Interviewer: What is the target, and where does the binder sit?

Designer: It is a cupin domain-containing protein from unclassified Acidobacteriota, possibly just one domain of it. The binder, a nanobody, sits against several strands and their neighboring loops. All structures and binding effects here are computed estimates, untested by experiment.

Interviewer: The target sequence is: MPGVKDASHLYEVERRAYHAERPGFRITELQISPAQTVPWHCHSNIQDTFYIIEGQLRLFLREPKEEVLLGPGDTYSVAPKRPHLVTNACNRSTTFLVLQGIGEYDYVPLVPEAH

The starting nanobody is: QVQLVESGGGLVQAGGSLRLSCAASGRTSGIYQIGWFRQAQGKEREFVATIFQGFDLPYYTNSVKGRFTISRDDATNTVYLQMNSLKPEDTAIYYCAANVRGNRVISFDANTMDYWGQGTQVTVSS

Here is the predicted structure of the unmutated complex.
């Protein structure tokens, strides 16, 4: 499935802010509730780097299958083309940055499967 | 360097309970994951339970779910394994193990653990 350039309508978040956007690079801030996720997806060209501001993030990854727990100040990078699911690991809002680059952004939705 | 010291092992009848303790000392601020593995006679070390610094997400191998509970006292850097409804097949040396990895990947593989305790024997008689 081809990727989309703007994924803001494909999942719900409590709050989204853009801190930087230049050709090939952007910084987005997301805030998600305990029930909200960024669904299974990958990016064709860019690396995601997560930085946790508040709360706790639980990442599920494939190729290979891994699980990662992040709290405030932690970082984790997901390589291009690697499928991942972003979830809230606590019972309050989680706020984090996603640093995305270097390359052309897209969002490739993927079929959900068991964790 | 991190030092892990287990205690609480012993001999118990089937159906009984034991509580294991793992006291961590040294440069403990970097510990990301700490938990328990066990090794029965003639077998490889296997994952039992783990917990993560600052998270309320304990993980258990299937054979102990509902019987064992892992917990942590952050003030004393001590991790506990409450073992209830013990069975003869739980007989093993129980090891405390810890990771200090910066990549935050969860691991259930003994080969990925950075530090090990000396082990404590648990024997469950029929």
């Amino acid at each position: 499935m081809p990727g989309v350039k703007d994924a803001s309508h494909l999942y719900e978040v409590e709050r989204r802010a853009y801190h930087a956007e230049r050709p090939g690079f952007r910084i987005t801030e997301l805030q998600i509730s305990p029930a909200q996720t960024v669904p299974w997806h990958c990016h064709s060209n860019i690396q995601d780097t997560f930085y946790i501001i508040e709360g706790q993030l639980r990442l599920f990854l494939r190729e290979p299958k891994e699980e990662v727990l992040l709290g405030p100040g932690d970082t984790y990078s997901v390589a291009p083309k690697r499928p991942h699911l972003v979830t809230n690991a606590c019972n309050r809002s989680t706020t984090f940055l996603v640093l995305q680059g270097i390359g052309e952004y897209d969002y490739v939705p993927l079929v959900p499967e068991a964790h | 360097q991190v030092q892990l010291v287990e205690s609480g092992g012993g001999l118990v009848q089937a159906g009984g309970s034991l509580r294991l303790s793992c006291a961590a000392s040294g440069r403990t601020s970097g510990i990301y994951q700490i938990g328990w593995f066990r090794q029965a006679q003639g077998k490889e070390r296997e994952f039992v339970a783990t917990i993560f610094q600052g998270f309320d997400l304990p993980y258990y191998t299937n054979s102990v779910k509902g019987r064992f509970t892992i917990s942590r006292d952050d003030a004393t850097n001590t991790v506990y394994l409450q073992m209830n409804s013990l069975k003869p097949e739980d007989t093993a040396i129980y090891y405390c193990a810890a990771n200090v990895r910066g990549n935050r990947v969860i691991s259930f593989d003994a080969n990925t653990m950075d530090y090990w305790g000396q082990g404590t024997q648990v024997t469950v008689s029929s």

What does the site offer?

Designer: Numbering sequentially along each chain, the target's strands supply Q56, R58, E66 through L70 and D74 through Y76, and its loops add G71 and A89 through R92. Hydrophobic leucines lie among charged and polar residues. Each variant is compared with the parent sequence, the best design so far, and only improvements carry forward.

Interviewer: The binder's Y59, in CDR2, hydrogen-bonds to target R58 and E67 and packs against E67. Is Y59E likely to reinforce the interaction?

Designer: No, predicted binding stays about the same, so tyrosine remains. Glutamate forms a salt bridge with R58 but gives up E67. Binder D56 gains bonds to target Q56 and R92, while binder V105 loses target E66. The gains and losses may cancel.

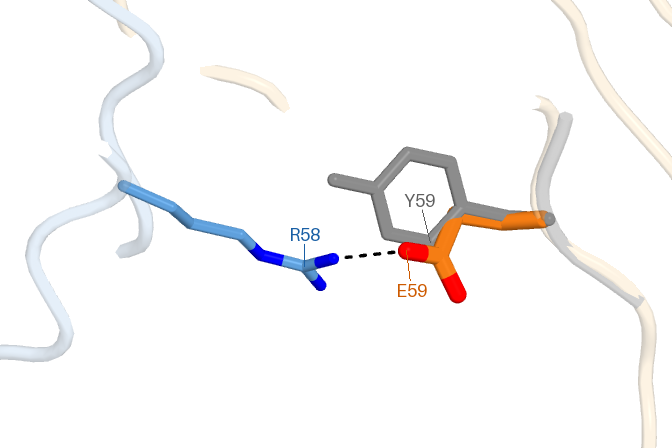
Y59E beside target R58, with the old binder laid onto the new pose, the old side chain gray, the new one orange and target residues blue. The close-ups each come from a single predicted structure, whose polar contacts are dashed; the discussion ignores those that don't recur across predictions.

Interviewer: The binder's F55, also in CDR2, rests on target Q56, L69 and L70. How should F55R rank?

Designer: Below the parent sequence in predicted binding, with no reliable pose. A charged, flexible arginine is probably a poor substitute for a flat ring against leucines.

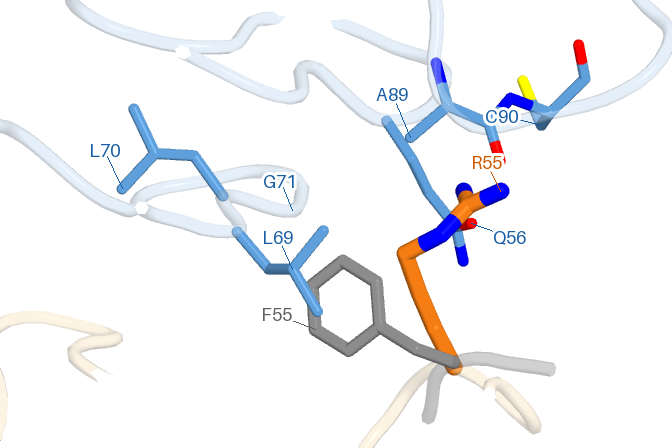
F55R laid onto the earlier pose, near target Q56, L69 and L70.

Interviewer: Binder L57 lies against target R58 and L69. Could L57R boost binding?

Designer: No, it likely reduces binding, and the model cannot place the binder confidently. Leucine's shape may matter here, and a positive charge near R58 could add to the cost.

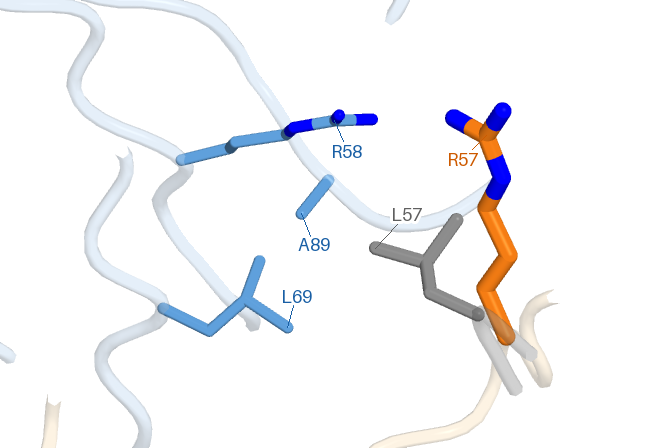
L57R with target R58, L69 and A89.

Interviewer: Would F55Y reinforce the binder's hold on target Q56, L69 and L70?

Designer: No, it likely undermines it, and the pose becomes uncertain. The ring survives, so perhaps the added hydroxyl lacks room or a polar partner.

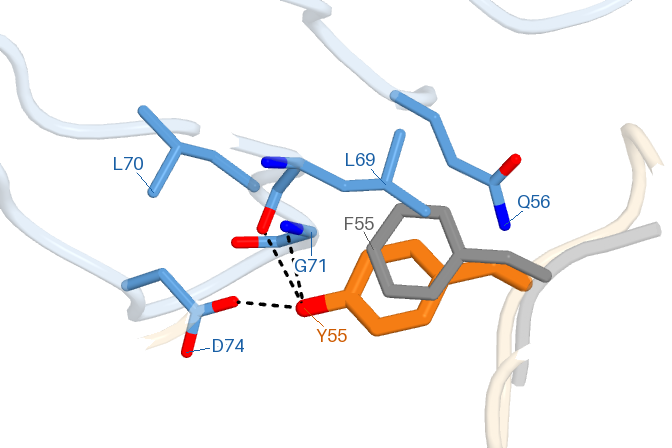
F55Y with target Q56, L69 and L70.

Interviewer: In CDR3, binder R104 packs against target L70 and D74 and forms a salt bridge with D74. Where does R104H rank?

Designer: Above the parent sequence in predicted binding, so it carries forward. Histidine loses the salt bridge, keeps the packing and adds a backbone-to-backbone hydrogen bond with target L69. The compact ring may let the main chains come together.

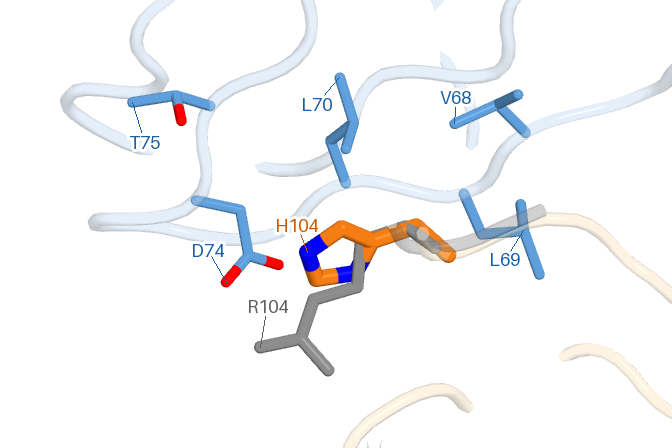
R104H with target L69, L70 and D74.

Interviewer: Binder F55 now touches target G71 as well as Q56, L69 and L70. Could F55L boost binding?

Designer: No, predicted binding falls sharply, and no convincing pose emerges. Leucine is hydrophobic too, but probably cannot cover the same surface as the ring.

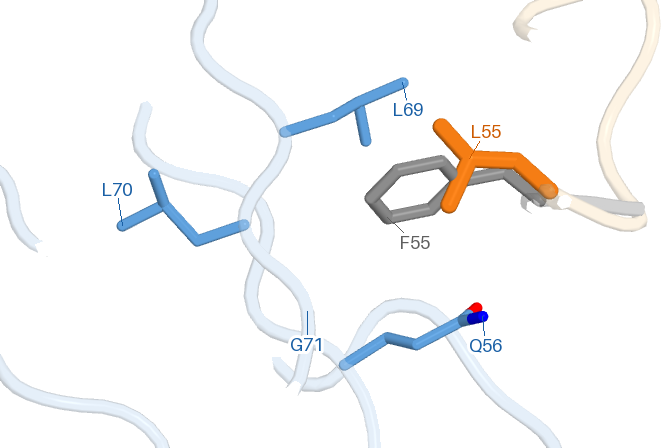
F55L laid onto the earlier pose, near target Q56, L69, L70 and G71.

Interviewer: With H104 in the binder, is F55Y likely to strengthen that same patch?

Designer: No, it is expected to weaken the interaction greatly, again without a dependable pose. The hydroxyl seems unwelcome in either background.

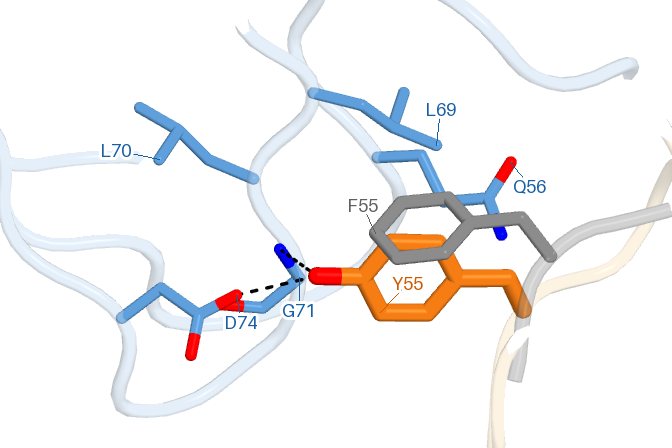
F55Y in the H104 binder, with target Q56, L69, L70 and G71.

Interviewer: Binder Y59 at this stage just hydrogen-bonds to target R58. How does Y59R compare?

Designer: It ranks higher in predicted binding and becomes the parent sequence. Arginine makes a salt bridge with target E67, which may offset sitting near the like-charged R58. Binder F55 loses its contact with target G71.

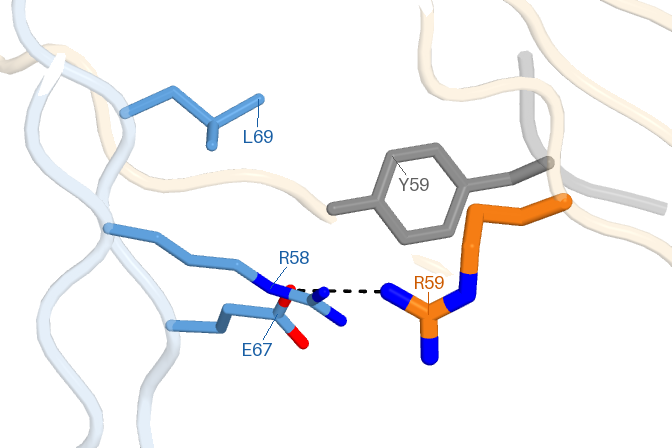
Y59R with target R58, E67 and L69.

Interviewer: So binder R59 pairs with target E67 while lying close to R58. Could R59N boost binding?

Designer: Yes, it likely does, and asparagine is kept. It trades the salt bridge for a hydrogen bond to R58. Binder D56 gains hydrogen bonds and packing with target Q56, while binder L57 leaves target L69. Between opposite charges, a small neutral group may suit best, since either charge risks repelling a neighbor.

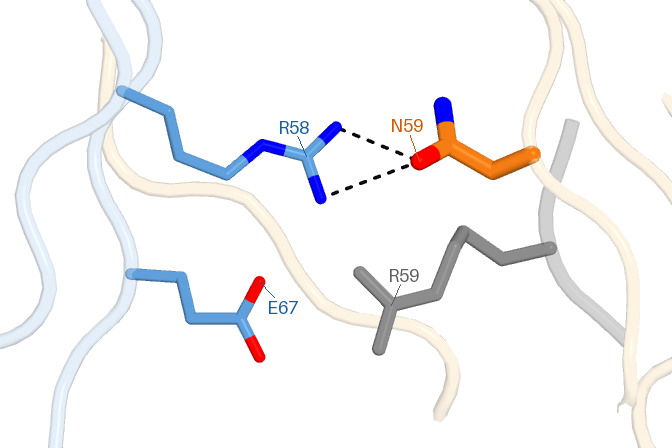
R59N with target R58 and E67.

Interviewer: Binder F108, in CDR3, only grazes target E67. Is F108Y likely to reinforce the interaction?

Designer: No, it likely undermines it severely. Tyrosine packs against E67 and hydrogen-bonds to it, so the contacts don't explain the loss.

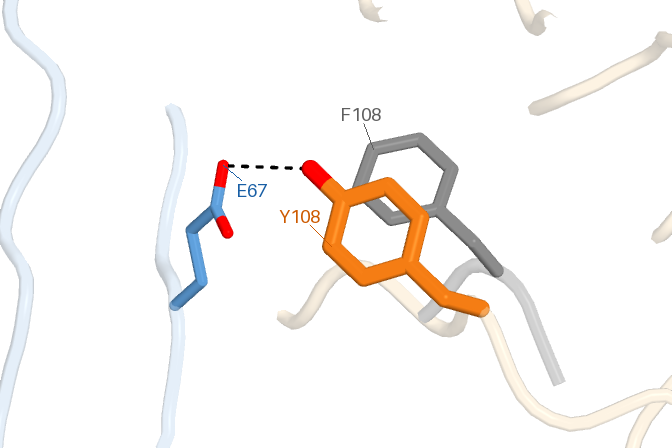
F108Y with target E67.

Interviewer: Binder D109 has no lasting contact with the target. How should D109P rank?

Designer: Far below the parent sequence in predicted binding. Proline just brushes target K65, and the pose shifts. Binder Y32 picks up target D74, and binder F52 reaches target G71. But binder G54 loses its hydrogen bond to target Q56, and F55 comes off target Q56 and L69. Proline's rigid backbone may reshape CDR3 and tilt the binder.

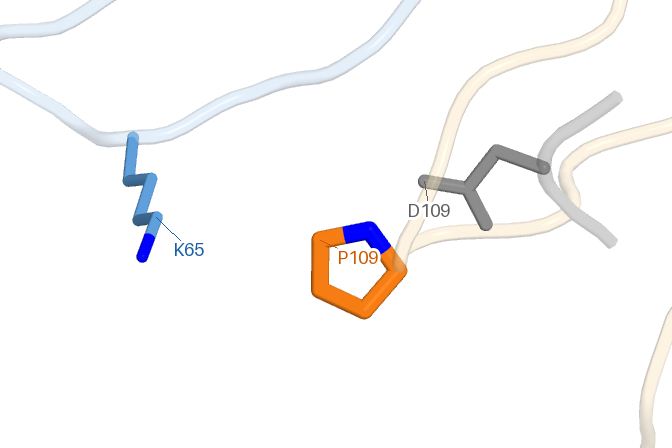
D109P near target K65, with the old binder laid onto the new pose.

Interviewer: Binder L57 now sits against target C90 and N91. Could L57P boost binding?

Designer: No, a steep drop is predicted, with no trustworthy pose. Proline lacks leucine's reach and may distort CDR2.

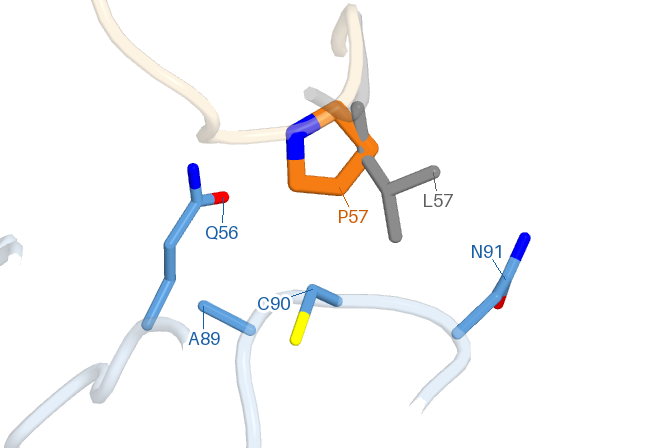
L57P laid onto the earlier pose, near target A89, C90 and N91.

Interviewer: Binder F55 again covers target Q56, L69, L70 and G71. With N59 present, would F55L reinforce the interaction?

Designer: No, it likely weakens it greatly, and the binder finds no settled position. The patch still appears to need phenylalanine's broad face.

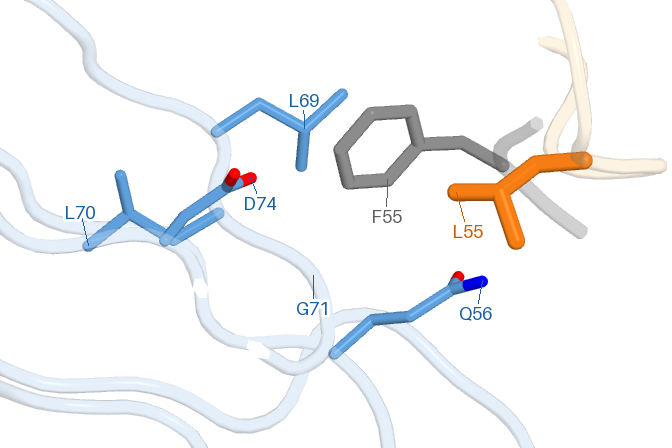
F55L in the N59 binder, laid onto the earlier pose near target Q56, L69, L70 and G71.

Interviewer: Where does L57I rank, at the binder's contact with target C90 and N91?

Designer: Far below the parent sequence in predicted binding, with the pose unresolved. Isoleucine matches leucine in size but branches closer to the backbone. Together with arginine and proline, this suggests a need for leucine's particular shape.

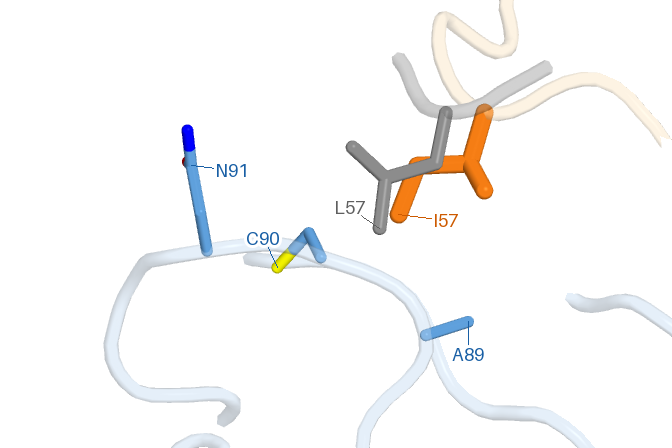
L57I with target A89, C90 and N91.

Interviewer: Binder H104 packs against target L70 and D74, and its backbone bonds to L69. Could H104G boost binding?

Designer: No, it likely cuts binding sharply, leaving no credible pose. Glycine could still make the backbone bond in principle, but it removes the packing that arginine and histidine both provide, and may loosen the loop.

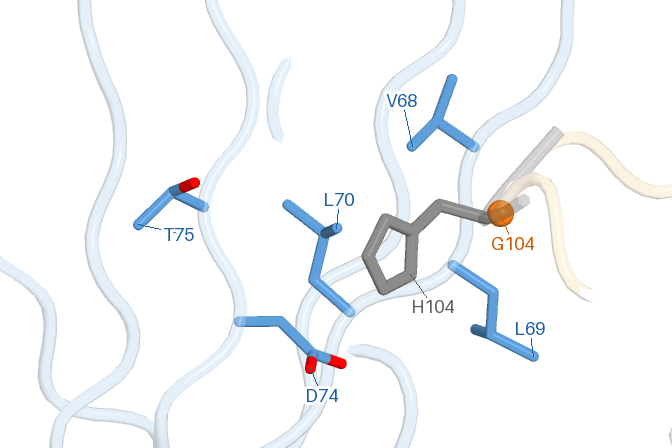
H104G laid onto the earlier pose, near target L69, L70 and D74.

Interviewer: Binder G102, in CDR3, makes no consistent target contact. Is G102S likely to reinforce the interaction?

Designer: Yes, it likely does, and it is kept. Serine makes no consistent contact either, so the interface doesn't explain the gain. It might restrain the loop in a useful shape.

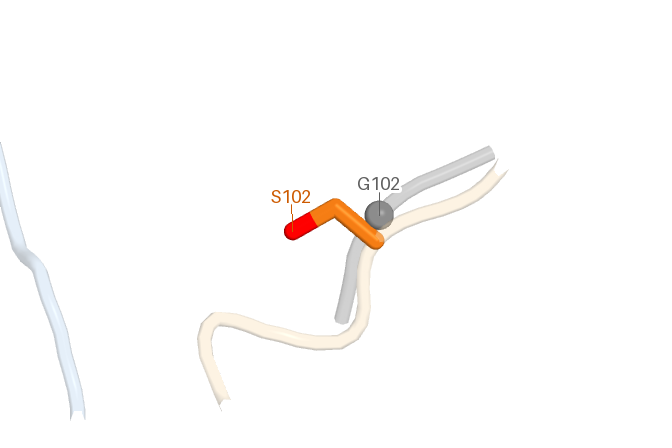
G102S, with no target residue close enough to be drawn.

Interviewer: Which design comes out best overall?

Designer: The one carrying Y59N, G102S and R104H. Its predicted binding is far better than the start's, and its interface is modeled confidently.

Its sequence is: QVQLVESGGGLVQAGGSLRLSCAASGRTSGIYQIGWFRQAQGKEREFVATIFQGFDLPNYTNSVKGRFTISRDDATNTVYLQMNSLKPEDTAIYYCAANVRSNHVISFDANTMDYWGQGTQVTVSS

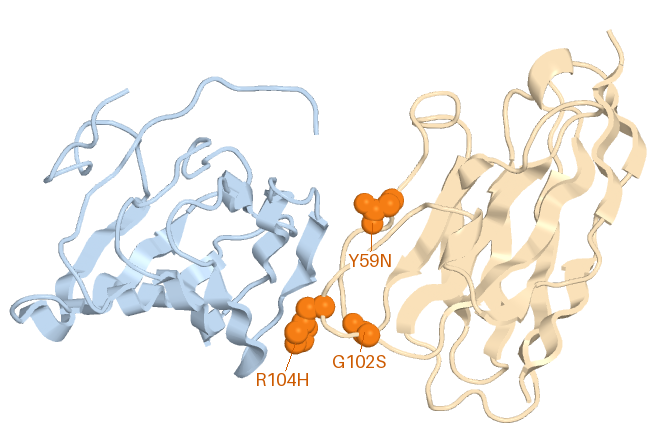
The final complex, with the target pale blue, the binder pale orange and side chains that differ from the start as orange spheres.

Interviewer: What does this target want from a binder?

Designer: The predictions favor hydrophobic cover around target L69 and L70, from binder F52, F55 and I106, with backbone hydrogen bonds from binder I106 and H104 to target E67 and L69. Binder G54 and D56 hold target Q56, D56 pairs with target R92, and binder V105 rests on target E66.

Among the binder side chains tried, they prefer phenylalanine at 55, leucine at 57 against target C90 and N91, neutral asparagine at 59 beside target R58, histidine at 104 against target L70 and D74, and serine at 102. They argue against arginine, tyrosine or leucine at 55, arginine, proline or isoleucine at 57, glycine at 104, tyrosine at 108 and proline at 109. Fit seems to count for more here than an extra salt bridge or hydrogen bond alone.